User: The target is a globin-sensor domain-containing protein from Pseudorhodoplanes sp.

Target sequence: MSSRPCAAHAAAAIRRQPHHSAEGCVLKKLLQFLEIDEATRAHARLLWTTLTPQADSIIERFYERVHEARITRHINSPVIARLKVKQKAHWAALFGSDFDDAYANSVRRIGLTHRDIALDPLWHVAGYMAIKIQMAEAVAASALTPLEKTRLIRTLDKYIAVDMGLALSAYNAAVLD

Starting minibinder: PPRLNPDDDLELFIFAILKTYFSDDEVLEFFRELARNDPDAEPLLRYFLRLLGLSDDEIDDFFRSA

The two are predicted to dock like this:
Amino acid sequence: MSSRPCAAHAAAAIRRQPHHSAEGCVLKKLLQFLEIDEATRAHARLLWTTLTPQADSIIERFYERVHEARITRHINSPVIARLKVKQKAHWAALFGSDFDDAYANSVRRIGLTHRDIALDPLWHVAGYMAIKIQMAEAVAASALTPLEKTRLIRTLDKYIAVDMGLALSAYNAAVLD
Amino acid sequence: PPRLNPDDDLELFIFAILKTYFSDDEVLEFFRELARNDPDAEPLLRYFLRLLGLSDDEIDDFFRSA
Repeated sequence: MSSRPCAAHAAAAIRRQPHHSAEGCVLKKLLQFLEIDEATRAHARLLWTTLTPQADSIIERFYERVHEARITRHINSPVIARLKVKQKAHWAALFGSDFDDAYANSVRRIGLTHRDIALDPLWHVAGYMAIKIQMAEAVAASALTPLEKTRLIRTLDKYIAVDMGLALSAYNAAVLD
Repeated sequence: PPRLNPDDDLELFIFAILKTYFSDDEVLEFFRELARNDPDAEPLLRYFLRLLGLSDDEIDDFFRSA
């Protein structure tokens, strides 16, 4: 079967309703469940603007947690700089996302990558939570009003849950098939 | 591929981050630098190169050219 994911797998597409894919339905239901609407999307754009001055520091502190790894200790400065650029681009794309098929496909590739290398889901969750905690701290330290900080932290929770959850869902979907 | 033991969890986590954001060619570029700078990393790198899909012969060639 290939891979279907689901309808993404060519062989499986015919066995499903012609106008639906399993990934698109899961994402739409998740957005509804988390109450991500147009106001939420406006808050997400403000969230990213608020985070931008701290983004490099947030990513740097993440790598300080893992400085024991041989990969991290021996990667020279240009390599780490390129990795930071790509990670920052990922977060910018998430908080500016329309949650279209391109977004869904890119996040599902993350989950499939983790499954293919047998990464324990504990580390998938730990990584997202470490970044989310630092992002929440950056919002709390900003000059926004308490009401705006509360809204941005809620939006942060929702958006991280979509990214983390959709990737984890793809991790398990190939097993269930 | 065989799983790493728990003592290598952190290395696998960083490998997952690299695979998330870089192409396989970019990952191989980094691994060549690591191999040159830390010869003791060779067993770990052989494991990761196998996860990238390299055959044993391709892995041997990697270290001959590193």

Advisor: Every structure and effect described here comes from computational prediction, not measurement.

User: The first candidate edits the binder from A to F at position 16 and T to Q at position 20. A16 grazes the target's H114, I117 and L119, and T20 rests on its I110. Does this reduce predicted binding?

Advisor: Yes, it reduces it, so the start remains the running best. F16 packs against the target's T113, H114, I117 and L119, and Q20 keeps I110, but binder F13 loses target V66. The added bulk may shift the binder's first helix.

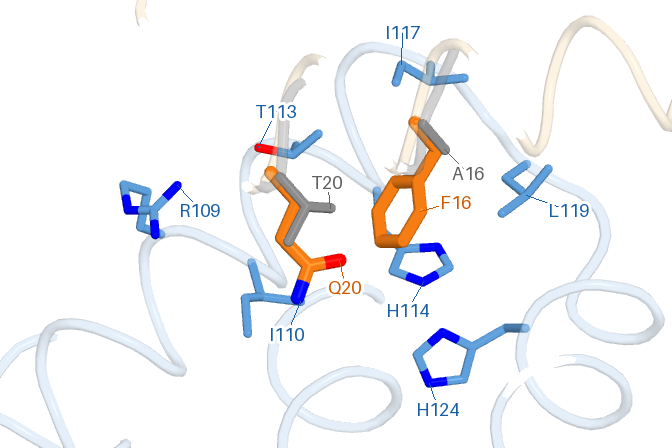
A to F at position 16 and T to Q at position 20 near target I110, H114 and I117, with old side chains gray, new ones orange and target residues blue. Dashes in these pictures mark polar contacts in a single prediction; the text counts only contacts that most of the models share.

User: Take A to G at position 16, with Y to W at position 21. Binder Y21 lies against the target's L83, K86, Q87 and H90. Would this candidate be preferred over the running best?

Advisor: No, neither is predicted to bind better, and the start stays. W21 keeps those partners and adds a backbone hydrogen bond with target K86, while G16 makes only glancing contact. The larger ring seems to fit, though the edits could offset each other.

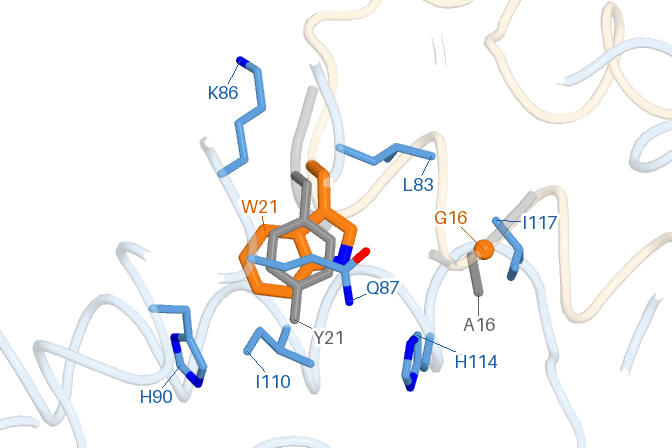
Y to W at position 21 and A to G at position 16, near target K86, H90 and H114.

User: Where does L to V at position 34, with A to M at position 41, land relative to the running best? Binder L34 touches the target's I71 and H74, and A41 its R70.

Advisor: Above it in predicted binding, so this becomes the running best. V34 keeps only target H74, while M41 reaches both R70 and I71. The long, flexible methionine may cover hydrophobic surface that the smaller valine leaves open, but neither edit is tested alone.

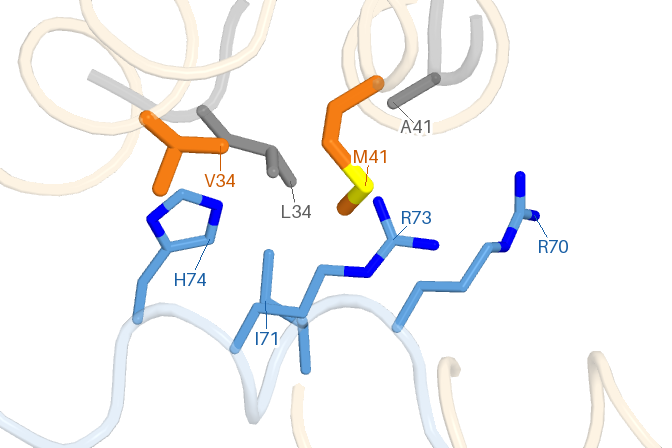
L to V at position 34 and A to M at position 41, beside target R70, I71 and H74.

User: What happens with D to F at position 8, E to I at position 11 and E to T at position 26? Binder D8 and E11 form salt bridges with target R70, as E26 does with K86. E11 also hydrogen-bonds to the target backbone at R70 and I71.

Advisor: Predicted binding gets weaker. F8 finds no stable partner, I11 just brushes the target's A69 and I71, and T26 rests on its V79. Removing acids that pair with the target's positive charges is the likely cost.

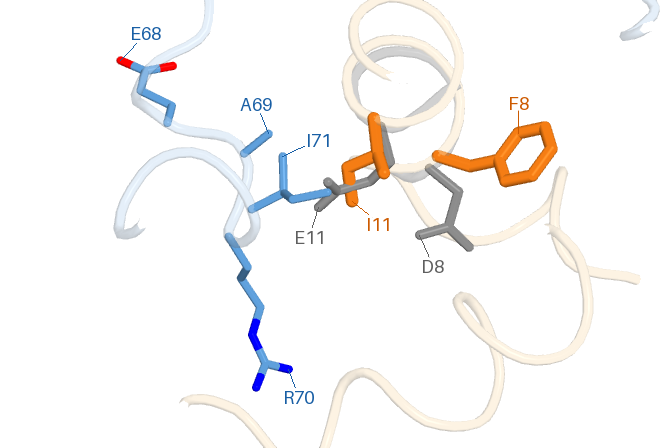
E to I at position 11 and D to F at position 8, by target A69, R70 and I71.

User: Consider L to Y at position 12, T to W at position 20 and E to T at position 33. Binder L12 touches target L119, T20 touches I110, and E33 hydrogen-bonds to S77. What does this do to binding?

Advisor: It greatly weakens predicted binding. Y12 only skims the target's A118 and L119, and T33 loses its hold. W20 reaches target H90, I110 and A167, with a backbone hydrogen bond to H114. Tryptophan may be too bulky here despite those contacts, or the losses may outweigh them.

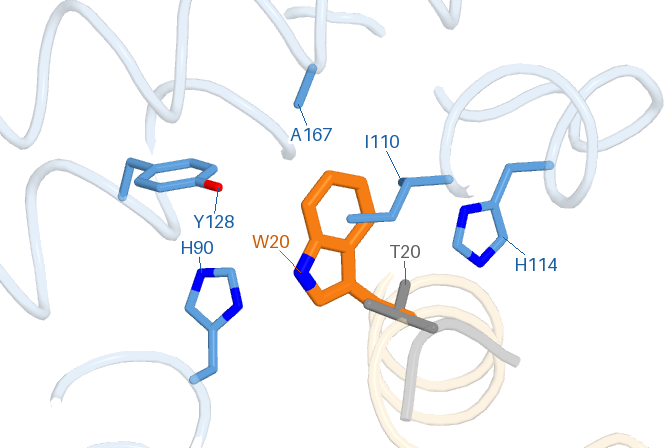
T to W at position 20, among target H90, I110, H114 and A167.

User: Do L to F at position 10, E to M at position 11 and Y to T at position 21 reduce binding? Binder L10 sits on the target's V66, A69 and W123, E11 grips R70 and I71, and Y21 covers the patch from L83 to H90.

Advisor: Yes, predicted binding falls sharply, and the binder has no reliable placement. Losing both an acid and a broad ring plausibly loosens the first helix at either end.

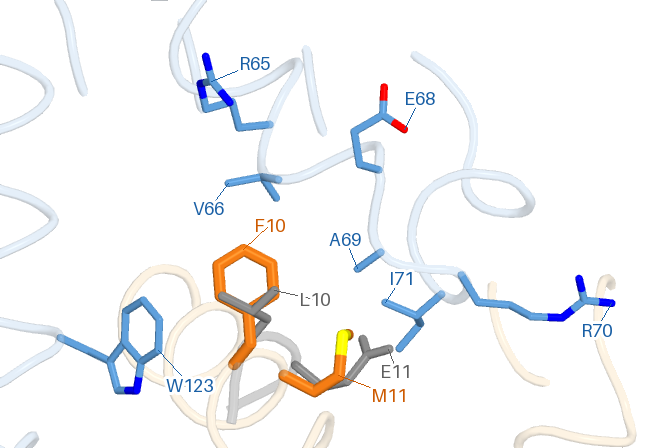
L to F at position 10 and E to M at position 11, near target V66, R70 and W123.

User: Would K to Y at position 19, with F to D at position 30, be preferred? Binder K19 leans on target T113, and F30 nestles against I71, H74, V79 and I80.

Advisor: No, the running best is predicted to bind far better, and this candidate's position is uncertain. A charge probably suits that largely hydrophobic patch poorly, though Y19 may contribute too.

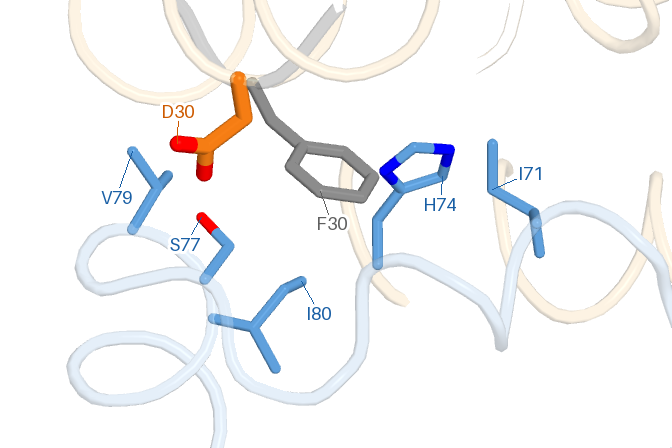
F to D at position 30, overlaid on the running best's pose near target I71, H74, V79 and I80.

User: Where does P to D at position 1, with T to I at position 20, land? Binder P1 has no lasting target contact, and T20 touches target I110.

Advisor: On par in the prediction, so the running best stays. D1 is also unengaged, and I20 keeps target I110. Isoleucine branches like threonine and may fill the space similarly.

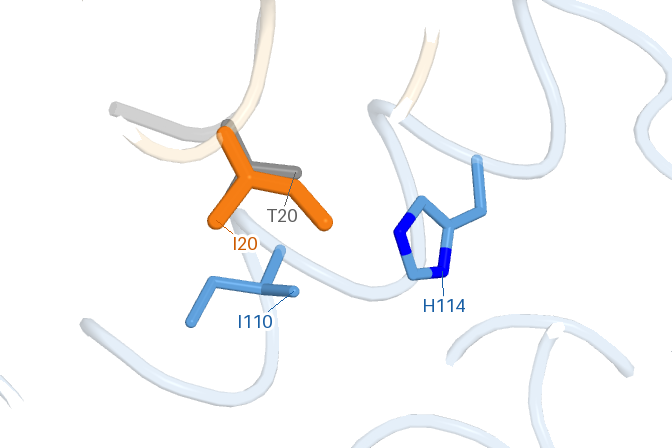
T to I at position 20, beside target I110 and H114.

User: What happens with E to D at position 11, F to M at position 13 and A to G at position 16? Binder E11 holds target R70 and I71, F13 sits among F62, V66, L119, W123 and G127, and A16 touches I117.

Advisor: Predicted binding is roughly unchanged, and nothing is carried forward. D11 keeps the salt bridge and hydrogen bonds, while M13 loses target V66 and L119, and G16 touches only lightly. New contacts, including a hydrogen bond from binder D9 to target W123, may compensate.

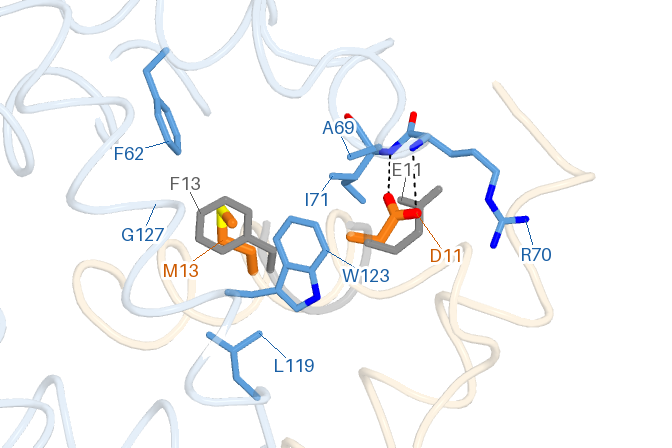
F to M at position 13 and E to D at position 11, with target F62, R70 and W123.

User: What do D to E at position 9, Y to W at position 21 and P to D at position 43 do? Binder D9 touches target W123, Y21 lies on L83, K86, Q87 and H90, and P43 has no regular partner.

Advisor: They strengthen predicted binding, giving a new running best. E9 only grazes target W123, D43 stays free, and W21 keeps the same partners. Binder A16 gains target L119, and I17 gains Y63. The broader ring may seat the helix better, but it brought no gain alongside G16, so the credit is unresolved.

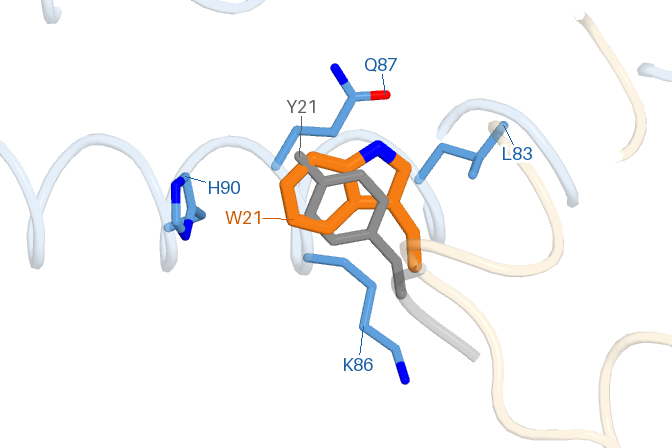
Y to W at position 21, against target L83, K86, Q87 and H90.

User: Does R to K at position 3, with F to M at position 13, reduce binding? Binder R3 has no settled contact, and F13 occupies the target pocket around F62 and W123.

Advisor: Yes, it reduces predicted binding. K3 stays unengaged, M13 gives up target V66 and L119, and binder L10 loses V66, E68 and A69. Methionine probably fills this pocket less fully than a flat aromatic ring.

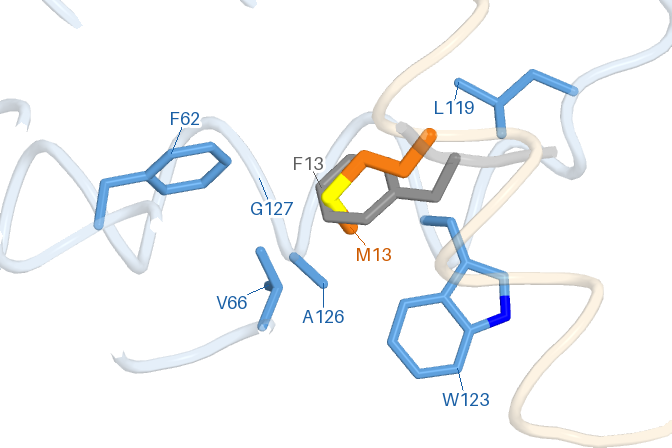
F to M at position 13, among target F62, V66, L119 and W123.

User: Would E to D at position 11, F to M at position 13 and T to I at position 20 be preferred? Binder E11 pairs with target R70, F13 fills its pocket, and T20, still on I110, now hydrogen-bonds to H114.

Advisor: No, the running best is predicted to bind much better. D11 keeps its hydrogen bonds but loses the salt bridge, and M13 retains only target F62 and W123. I20 adds target T113 but lacks the hydroxyl to bond with H114. That bond was absent when isoleucine was tolerated earlier, which may explain the difference.

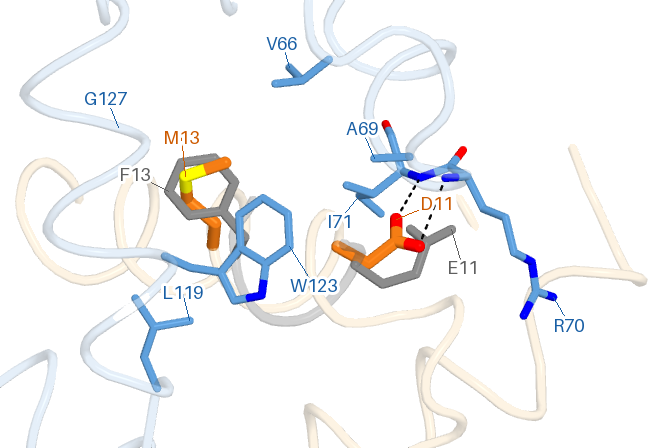
F to M at position 13 and E to D at position 11, near target R70, L119 and W123.

User: Where do E to M at position 11, I to F at position 17 and E to L at position 26 land? Binder E11 holds target R70 and I71, I17 touches F62 and Y63, and E26 bridges to R82 and K86.

Advisor: Far below the running best in predicted binding, with no trustworthy pose. The hydrophobic replacements cannot form the acids' salt bridges, and F17 might crowd the target's aromatic rings.

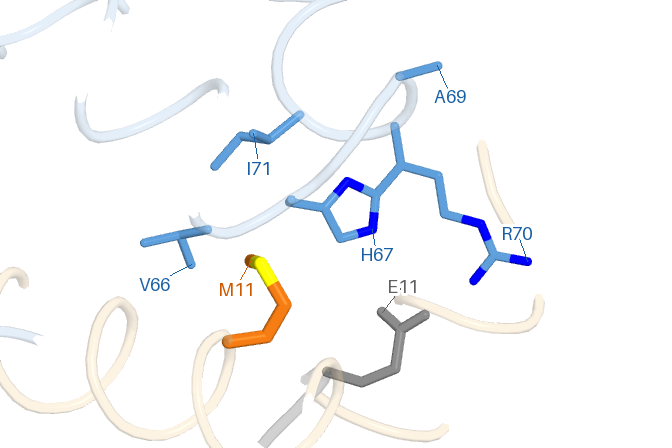
E to M at position 11, beside target A69, R70 and I71.

User: What happens with D to N at position 7, F to M at position 13 and D to E at position 61? Neither binder aspartate holds the target steadily, while F13 sits in the pocket by target F62.

Advisor: Predicted binding weakens. N7 brushes target E68, E61 stays free, and M13 again loses V66 and L119. With the other edits so peripheral, the missing ring is the likeliest cause.

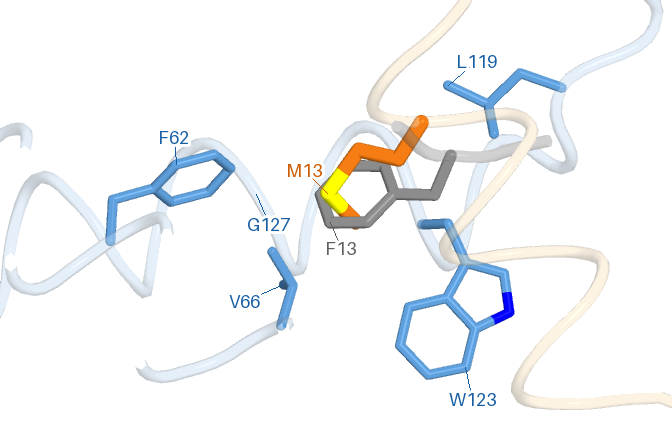
F to M at position 13, with target F62, V66, L119 and W123.

User: What do E to D at position 11, F to M at position 13 and L to M at position 49 do? Binder E11 pairs with target R70, F13 fills the same pocket, and L49 has no lasting target contact.

Advisor: They weaken predicted binding. M49 stays unengaged, M13 loses target V66 and L119, and the shorter D11 misses the R70 salt bridge. The drop is smaller than when I20 accompanied D11 and M13, suggesting that T20 matters in this design.

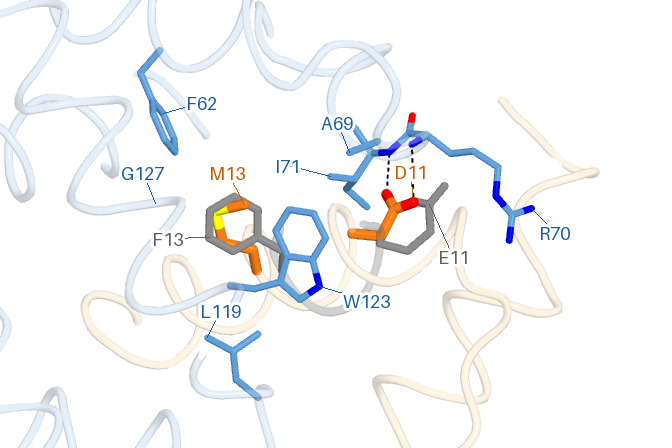
F to M at position 13 and E to D at position 11, by target F62, R70 and I71.

User: Do E to L at position 11, E to D at position 26 and L to R at position 51 reduce binding? Binder E11 grips target R70 and I71, E26 pairs with R82 and K86, and L51 skims I117.

Advisor: Yes, predicted binding drops steeply, leaving no dependable arrangement to inspect. Every hydrophobic replacement at position 11 accompanies a loss, which implicates the missing acid, although other edits always come with it.

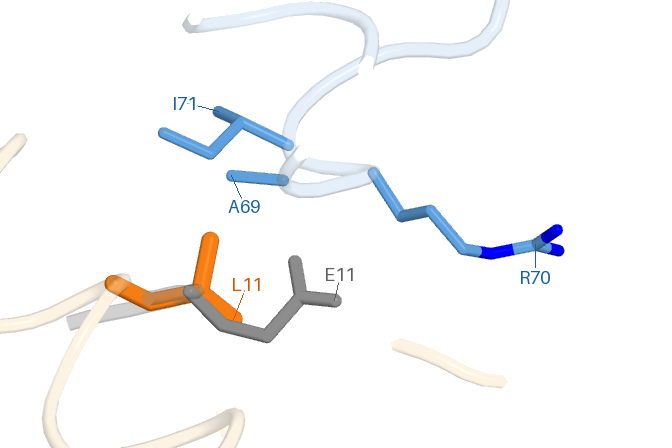
E to L at position 11, next to target A69, R70 and I71.

User: Would K to Y at position 19, with F to Y at position 30, be preferred? Binder K19 touches target T113, and F30 lies against I71, H74, I75 and V79.

Advisor: No, the running best is predicted to bind far better, and this candidate cannot be placed with confidence. Like aspartate, tyrosine may put a polar group into a hydrophobic patch. Both candidates also carry Y19, however, which could explain either loss.

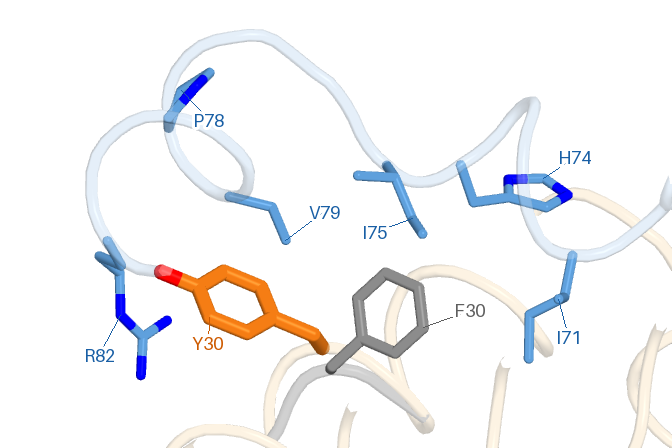
F to Y at position 30, overlaid on the running best's pose near target I71, H74, I75 and V79.

User: Which design is best overall, and what does this target want?

Advisor: The best carries V34 and M41, then E9, W21 and D43. It is predicted to bind far better than the start, with a confidently modelled interface.

Final sequence: PPRLNPDDELELFIFAILKTWFSDDEVLEFFREVARNDPDMEDLLRYFLRLLGLSDDEIDDFFRSA

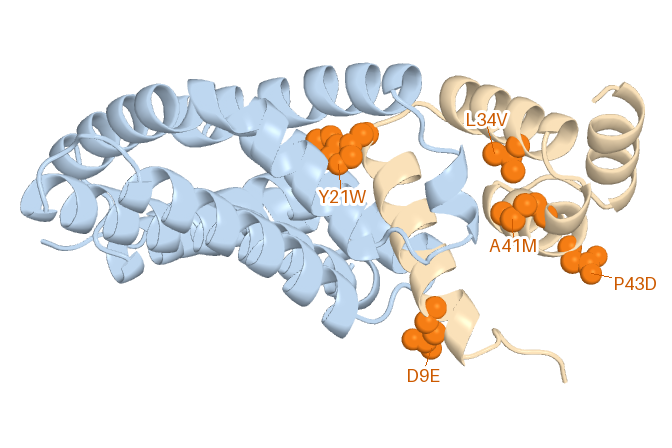
The final complex, with the target pale blue, the binder pale orange and side chains that differ from the start as orange spheres.

The predictions favor a first helix with a hydrophobic face, including binder L10, I14 and I17. They favor phenylalanine at position 13 for the target's F62 and W123 pocket, and a large aromatic at 21 against its L83, K86, Q87 and H90. Position 16 seems to suit a small residue, and position 20 a threonine able to bond with target H114. Binder F30, V34 and M41 cover the target's stretch from R70 to V79.

Around this packing, the predictions favor acids: binder D8 and especially E11 for target R70, and E26 and E29 for its R82 and K86 patch. They argue against hydrophobic replacements for E11, methionine at 13, bulky side chains at 16 or 20, and tyrosine at 19 combined with a polar residue at 30. Because the edits come in groups, each single-position preference remains an inference.